The target is an esterase from Nitrosomonadales, and the sequence shown may be one domain of the protein. The site lies in its C-terminal portion, where a strand is flanked by helices and loops.

Target sequence: MHALIYLPGFNSGPQSEKSQQLQMAFPGLQVAHYDSWHPQQAYLQLDTLIQAADDPLLIGSSLGGFWAYQFASRLGLRCVLLNPCMHPERSLRYAVGKVTHYYSGETGVMTDADLDQYPTYRVAPHPRFDPMQHCTVLHEQGDETIPCQESVDNFSGRARLRLIAGGHHRFARLDIAITEIRASCASR

The starting design is a 63-residue minibinder: MKDVDPSKLSDEEIIERAREAAEEYRKQGIDVIPSPFEEDPEDRERFLRPARKVAPGVSPLFL

Folding the sequences together gives this model.
Amino acid sequence: MHALIYLPGFNSGPQSEKSQQLQMAFPGLQVAHYDSWHPQQAYLQLDTLIQAADDPLLIGSSLGGFWAYQFASRLGLRCVLLNPCMHPERSLRYAVGKVTHYYSGETGVMTDADLDQYPTYRVAPHPRFDPMQHCTVLHEQGDETIPCQESVDNFSGRARLRLIAGGHHRFARLDIAITEIRASCASR
Amino acid sequence: MKDVDPSKLSDEEIIERAREAAEEYRKQGIDVIPSPFEEDPEDRERFLRPARKVAPGVSPLFL
């Protein structure tokens, strides 16, 4: 069975509007629950979940886009990335210090050392991973947090990149995302 | 990069700048899906809200 796994962004989780809307469109979709503050723990949690699934399609938003890409690349899977944050060691640097989970209110500490670990998770791709075939990237031009130019630089000519006029970091066009997820499932 | 303060632009100026940016990417061969509902108030608000930095707490970071 081909599973669908959604990886939420920084300080997010199953209670997010995006998670709930994707589960309504795809009732069997699993939302990953992982430590978005500490990449070593995030890696272990995500690896356990993904390895237990049967040939999963990974959907990742923001920080979850980083992880969806790394696991798809390492394991030869397909992914759909939504406003991905592909350089968390740079983009999350402003949040070093006290952190608060948006939905639970849980607090913790994220350090510069935590962020410095992210480059070590960019590993050589699986021989079967072909990002021109396996990776779809959707980036809204209105993204105020991660400029869409970053996805152009990372993915133009290297993956199926589609920009979307307007929008914002929260990714407004889930209708487009759902269409692309269905298309990726059909081509498996 | 944009040097202009978006809070100083009219809604029409913001939309026109976004259309120009999309067209510039299309000239580079990059697929840009248009916003089909610039006349729909709900789509227009979604399009304009991040450029104006509207109310605090409206857009949780990295959700």
């Amino acid at each position: 069975m081909h599973a669908l796994i959604y990886l939420p962004g920084f300080n997010s989780g199953p209670q997010s509007e995006k998670s709930q809307q994707l589960q309504m469109a795809f009732p069997g979709l699993q939302v990953a629950h992982y430590d978005s503050w500490h990449p070593q723990q995030a890696y272990l949690q995500l690896d356990t979940l993904i390895q237990a699934a049967d040939d999963p399609l990974l959907i990742g938003s923001s920080l979850g886009g980083f992880w969806a890409y790394q696991f798809a690349s390492r394991l030869g899977l397909r992914c759909v990335l939504l406003n991905p944050c592909m350089h968390p060691e740079r983009s999350l640097r402003y949040a070093v210090g006290k952190v608060t989970h948006y939905y639970s209110g849980e607090t913790g500490v994220m350090t510069d050392a935590d962020l410095d670990q992210y480059p070590t998770y960019r590993v050589a791709p699986h021989p079967r991973f072909d990002p021109m075939q396996h990776c779809t990237v959707l980036h809204e031009q209105g993204d105020e947090t991660i400029p869409c130019q970053e996805s152009v630089d990372n993915f133009s000519g290297r993956a199926r990149l589609r920009l979307i006029a307007g929008g914002h970091h929260r990714f407004a066009r889930l209708d487009i995302a759902i269409t692309e997820i269905r298309a990726s499932c059909a081509s498996r | 990069m944009k040097d202009v303060d978006p809070s100083k632009l009219s809604d029409e100026e913001i939309i026109e700048r976004a259309r120009e940016a999309a067209e510039e990417y299309r000239k580079q061969g990059i697929d840009v899906i248009p916003s089909p509902f610039e006349e729909d108030p709900e789509d227009r608000e979604r399009f304009l809200r991040p450029a104006r930095k509207v109310a605090p707490g409206v857009s949780p970071l990295f959700l």

All structures here are computed models of the complex, and all binding outcomes are predictions rather than measurements.

In the starting model, binder Y25, in the first helix, rests against target C148, V152 and L163 and hydrogen-bonds to Q149. Binder residues 30 to 33 run alongside the target strand, with I30, V32 and I33 making nonpolar contacts, D31 forming a salt bridge with target R162, and backbone hydrogen bonds reaching target L163 and A165. In the binder's second helix, F47 lies against target A165 and G166, and P50 against target H168. The binder's C-terminal tail makes further contacts.

Introduced into the starting design, Y25R/I33Q produces a predicted loss in binding. The binder adopts a different pose, with R25 against target T120 and Q33 along target R122, V123 and A124. Both substitutions put polar side chains on largely nonpolar patches, which may disfavor the original site, but their effects cannot be separated. The starting design is kept.

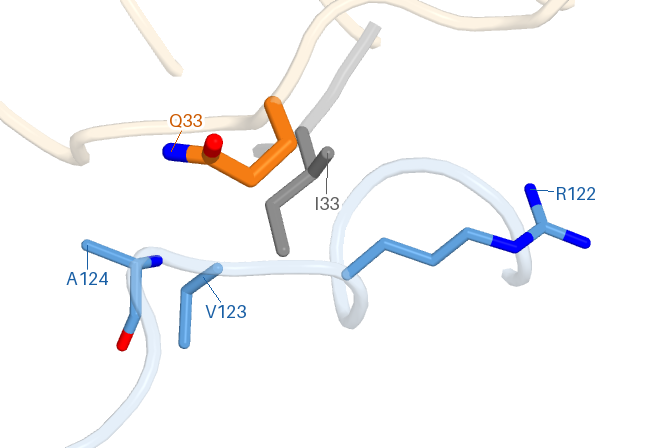
I33Q beside target R122, V123 and A124, with the old binder laid onto the new pose; the old side chain is gray, the new one orange and target residues blue. In every panel, a dashed line is a polar contact in that particular model; the description keeps to bonds found in a majority of the models.

Introducing P50A into the binder greatly increases its predicted affinity. In the second helix, A50 keeps the contact that proline made with target H168 and adds one with E144. The pose shifts: binder A18 gains a backbone hydrogen bond to target Q141, F37 reaches A165 and F47 reaches G142, while binder F62 leaves target F10. Alanine is small and favors helices, so it may let this helix settle better against the target loops. This candidate becomes the best design so far.

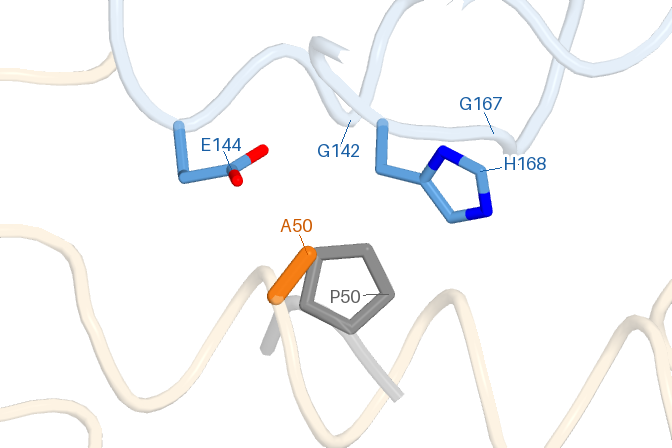
P50A with target G142, E144, G167 and H168.

The model suggests that A55P leaves affinity about where it was. Neither alanine nor proline at this binder loop position touches the target consistently, and the loss of the contact between binder K53 and target E144 has no evident cost. The substitution is not kept.

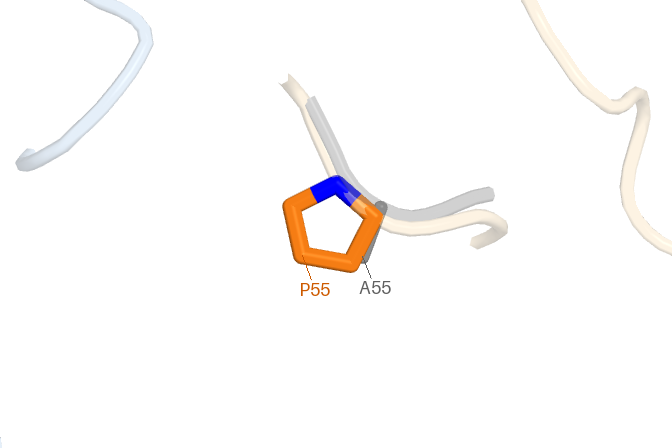
A55P, with no target residue close enough to be drawn.

Given A22L/R46Y, the candidate is expected to bind about as well as the best design so far. In the first helix, A22 only grazes target Q141, whereas L22 lies against both Q141 and A165. In the second, Y46 takes over the contact of R46 with target H168. Elsewhere, binder V32 loses target L163 and A165, and binder P60 loses Q149, so gains and losses may cancel. Neither substitution is carried forward.

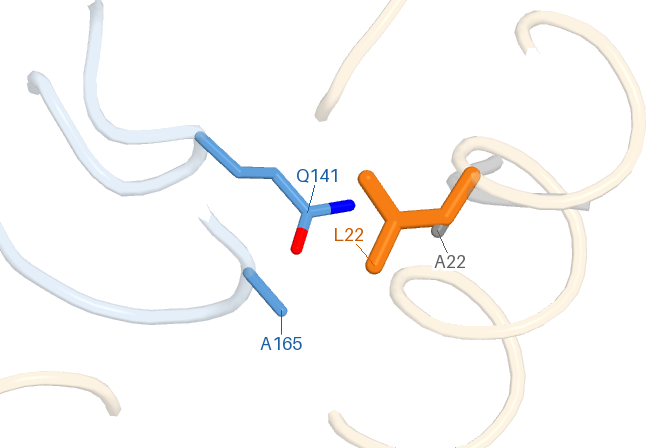
A22L with target Q141 and A165.

It seems from the prediction that the P34E candidate binds far less strongly than the best design so far. P34, just after the binder segment that pairs with the target strand, only brushes target A165 and R173. With glutamate, the model cannot place the binder reliably. So little contact hardly explains the loss, and proline may instead serve to hold the loop in shape. P34 is retained.

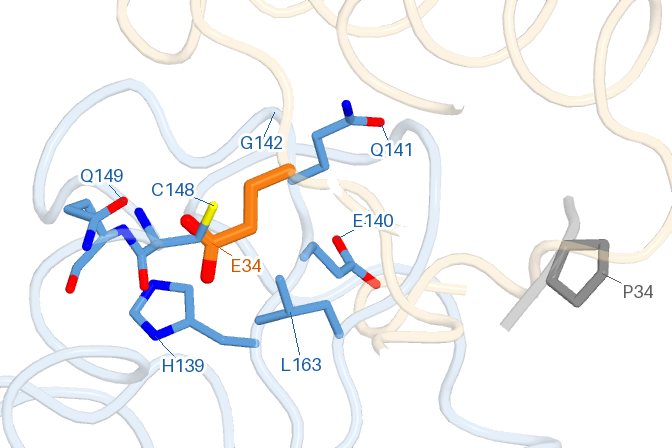
P34E laid onto the earlier pose, near target residues including H139, E140, Q141 and G142.

For I33L/F47H, the predicted binding is weakened relative to the best design so far. L33 preserves the contacts of isoleucine with target R162, I164 and I176, as well as the backbone hydrogen bonds. H47 stays against target G166 and hydrogen-bonds to the backbone of G167, but lacks phenylalanine's contact with G142. In the binder's tail, P60 leaves target Q149 and L61 leaves Q141, while L63 gains T145. This candidate alone cannot assign the loss to either substitution, and both are set aside.

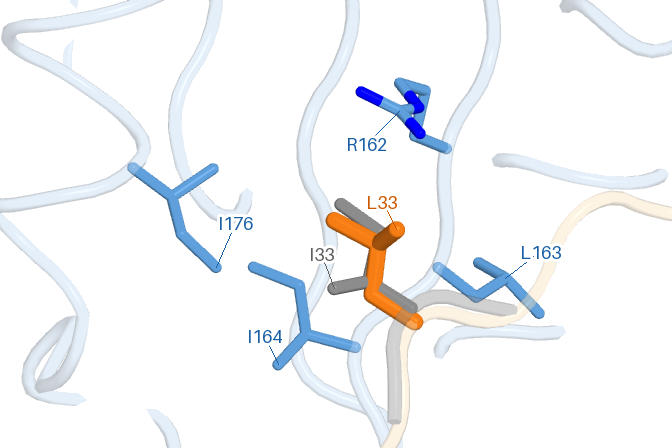
I33L with target R162, L163, I164 and I176.

Introduced alone into the best design so far, F47H produces a loss in computed binding. H47 again exchanges target G142 for a hydrogen bond to the G167 backbone. The pose shifts, and although binder L61 gains target L92, the contacts of binder A18 with Q141, F37 with A165 and A50 with E144 disappear. Glycines leave the target backbone exposed, and a broad nonpolar ring probably covers it better than a smaller, polar one. F47H could therefore account for the preceding loss without I33L. F47 stays.

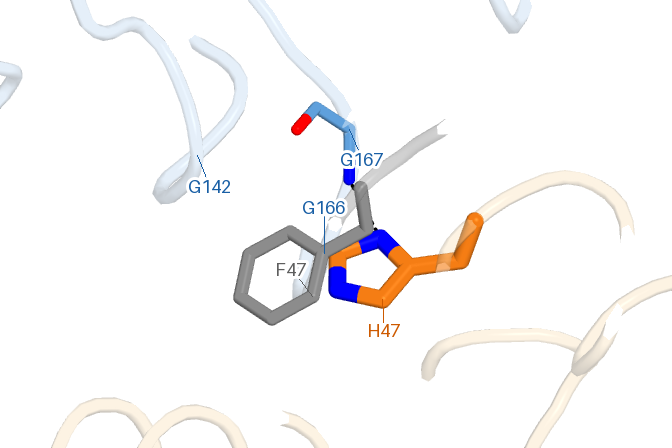
F47H with target G142, G166 and G167.

Introducing Y25H sharply decreases the binder's predicted affinity. Tyrosine covers target C148, V152 and L163 while hydrogen-bonding to Q149, and with histidine no dependable binding pose emerges. Histidine, like the arginine tried earlier, probably cannot supply both a large nonpolar face and a well-placed polar tip. Y25 is kept.

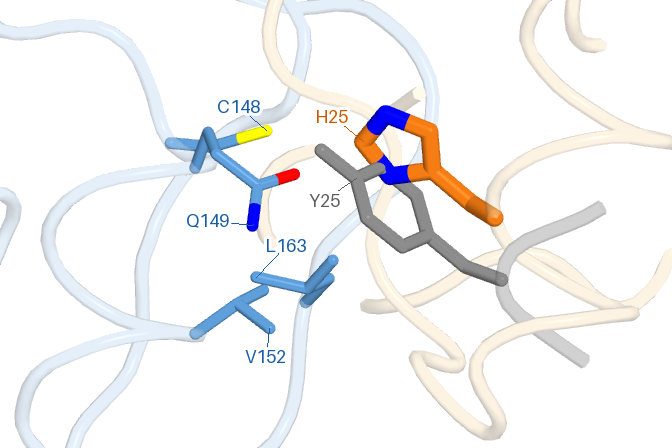
Y25H laid onto the earlier pose, with target C148, Q149, V152 and L163.

The model suggests that P34H leaves affinity much lower than before. The light contact of proline with target A165 and R173 again gives way to an uncertain placement of the whole binder. Since glutamate and histidine fare alike, negative charge is unlikely to be the sole cause; the loop may need proline's rigidity, its compactness or both. The best design so far is unchanged.

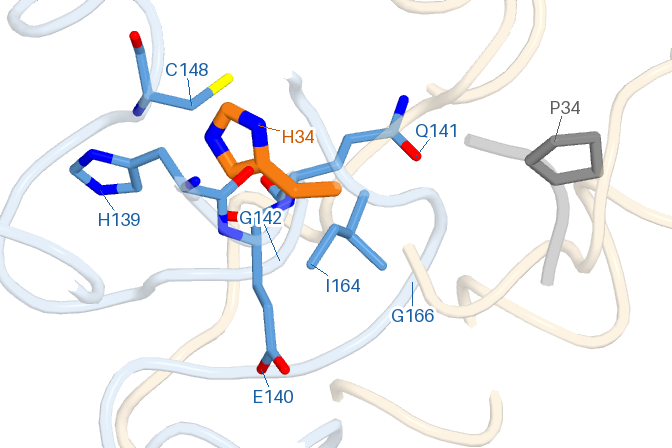
P34H laid onto the earlier pose, near target residues including H139, E140, Q141 and G142.

Given V58W, the candidate is expected to fall far short of the best design so far. V58, in the binder's C-terminal loop, makes only glancing contact with target P147, and the tryptophan candidate has no well-defined pose. The much larger ring may crowd the interface or disturb the loop, although the contacts do not establish this. V58 is retained.

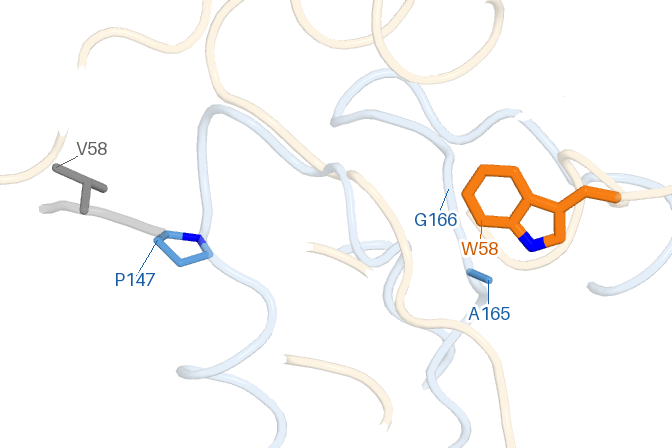
V58W laid onto the earlier pose, with target P147, A165 and G166.

The S35Y/R46T candidate appears, in the model, to bind far less strongly than the best design so far. Binder S35 sits against target A165 and hydrogen-bonds to its backbone, while R46 touches target H168. After the substitutions, the complex cannot be modeled with confidence. Tyrosine may be too large for the serine's place, and threonine is short and less suited to a helix, but neither is tested alone. Both are dropped.

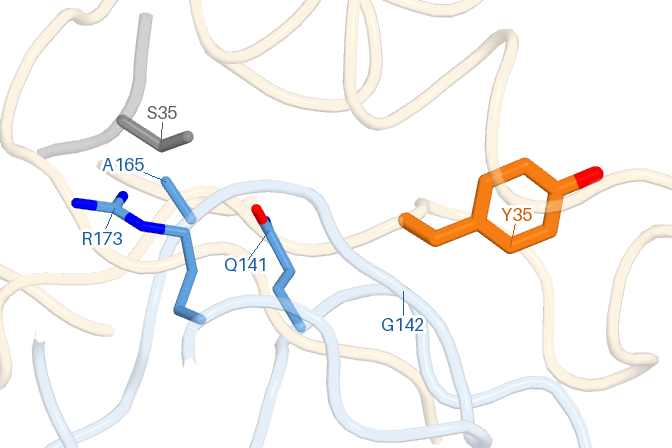
S35Y laid onto the earlier pose, with target Q141, G142, A165 and R173.

For A50E, the computed binding is weaker than that of the best design so far. E50 still touches target H168, but brings its negative charge close to target E144, against which alanine rested. Binder A18, K53 and P60 also lose their contacts with target Q141, E144 and Q149, respectively. Repulsion and added bulk are both plausible causes. A50 stays.

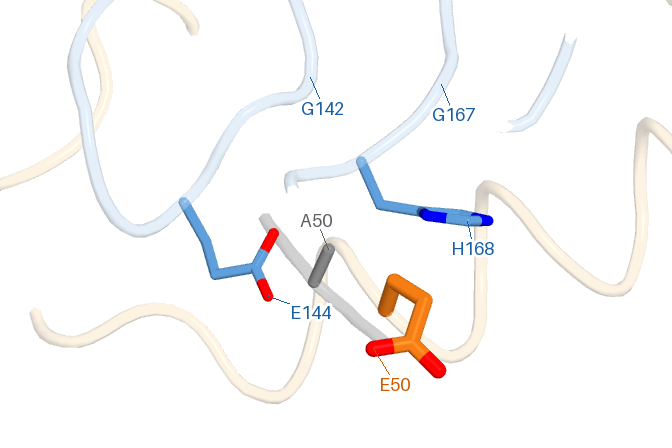
A50E with target G142, E144, G167 and H168.

Introduced into the best design so far, A50L produces a large predicted loss in binding. Where alanine fits against target E144 and H168, leucine leaves the binder without a trustworthy pose. Leucine is uncharged and favors helices, so size is the likely problem, consistent with alanine also outperforming proline and glutamate here. A50 is again retained.

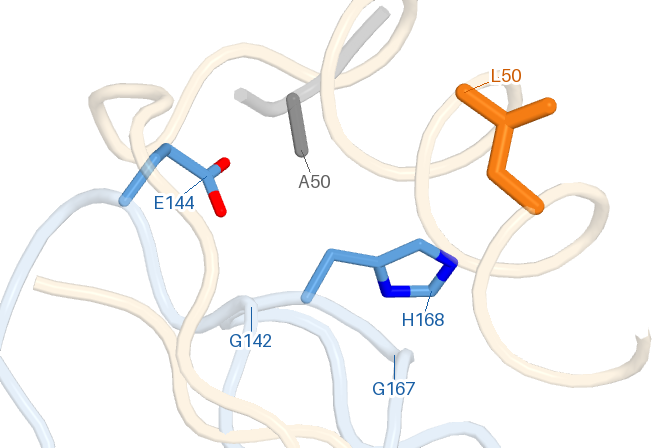
A50L laid onto the earlier pose, with target G142, E144, G167 and H168.

Introducing P60A greatly decreases the modeled affinity. P60, in the binder's tail, lies against target Q149, and with alanine the binder's position becomes uncertain. Earlier candidates lose this contact at less cost, which suggests that proline also matters for restraining the tail. The substitution is not kept.

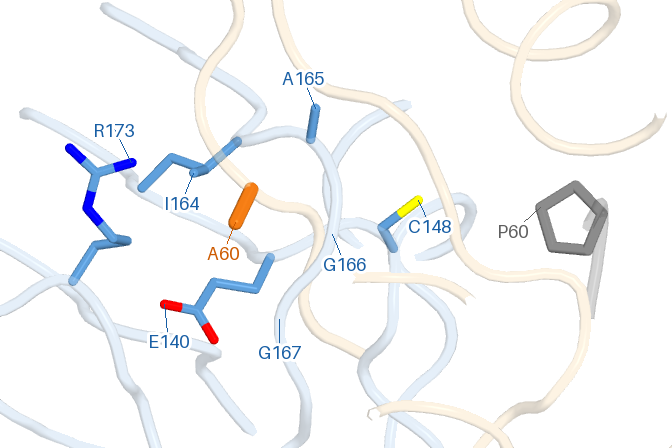
P60A laid onto the earlier pose, near target residues including E140, C148, I164 and A165.

The model suggests that D31Y leaves affinity essentially unchanged. The salt bridge from binder D31 to target R162 is replaced by tyrosine lying against that arginine, and the backbone hydrogen bond with target L163 persists. An aromatic ring can pair well with arginine and may compensate for the lost charge. D31 remains in the best design so far.

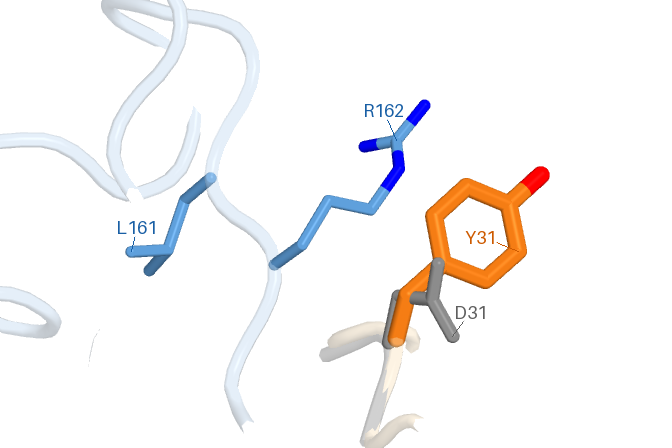
D31Y with target L161 and R162.

Given I30V/R46E, the candidate is expected to surpass the best design so far. The smaller V30 keeps the nonpolar contacts with target V152 and L163, while E46 has less contact with target H168 than arginine did. An acidic side chain may be a better neighbor for histidine, but the contacts do not explain the gain, and neither substitution can be credited alone. Both are carried forward.

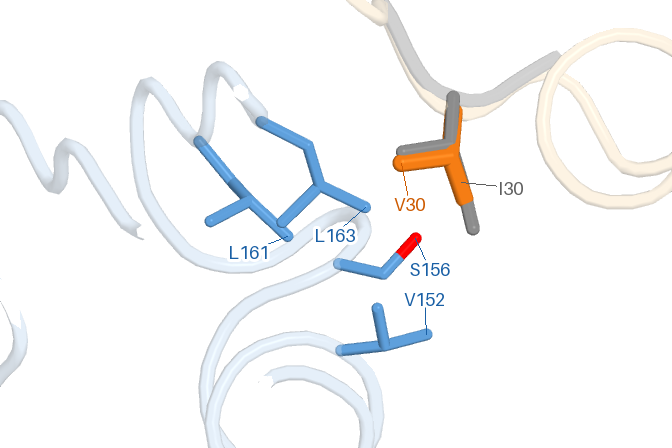
I30V with target V152, S156, L161 and L163.

The R17Y candidate seems, by prediction, to bind more strongly than the best design so far. Neither arginine nor tyrosine at this position in the first helix has a persistent target contact. Elsewhere, binder M1 gains target Q149 and binder P60 gains C148, so the effect is probably indirect, perhaps through the arrangement of the binder's two ends. R17Y is kept.

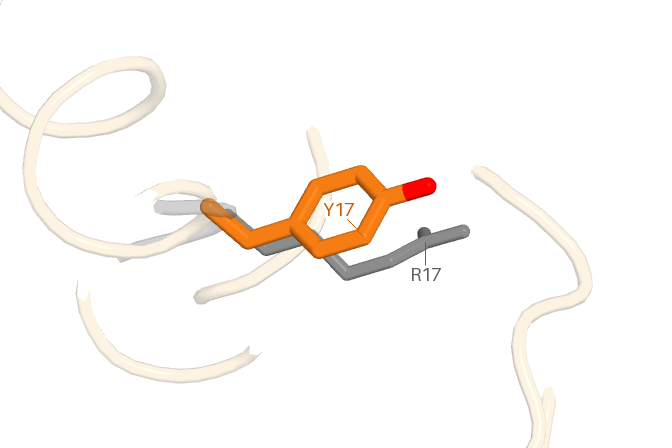
R17Y, with no target residue close enough to be drawn.

The best design overall carries R17Y/I30V/R46E/P50A. It is predicted to bind far better than the starting design, and its interface is modeled with confidence.

Final sequence: MKDVDPSKLSDEEIIEYAREAAEEYRKQGVDVIPSPFEEDPEDREEFLRAARKVAPGVSPLFL

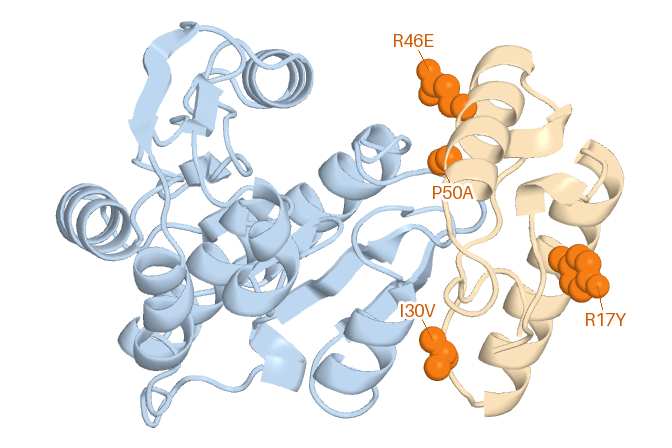
The final complex, with the target pale blue, the binder pale orange and the side chains that differ from the start as orange spheres.

The predictions favor a binder that pairs its backbone with target L163 and A165 and covers the neighboring surface with nonpolar side chains. At binder position 25, they favor tyrosine, which spans target C148, V152 and L163 and hydrogen-bonds to Q149. Aliphatic residues at 30, 32 and 33 line the strand, and either aspartate or tyrosine at 31 suits target R162. Against the target loops, the models favor phenylalanine at binder position 47, over G142 and G166, and a side chain as small as alanine at 50, beside E144. In the final model, binder S35 and E46 hydrogen-bond to target R173 and H168, respectively, although their individual contributions are unknown.

The predictions also favor keeping binder P34 and P60, probably for the shape they give their loops, and tyrosine at 17, away from the target. They disfavor histidine at binder positions 25 and 47, bulk or negative charge at 50, tryptophan at 58, and the pairs Y25R/I33Q and S35Y/R46T.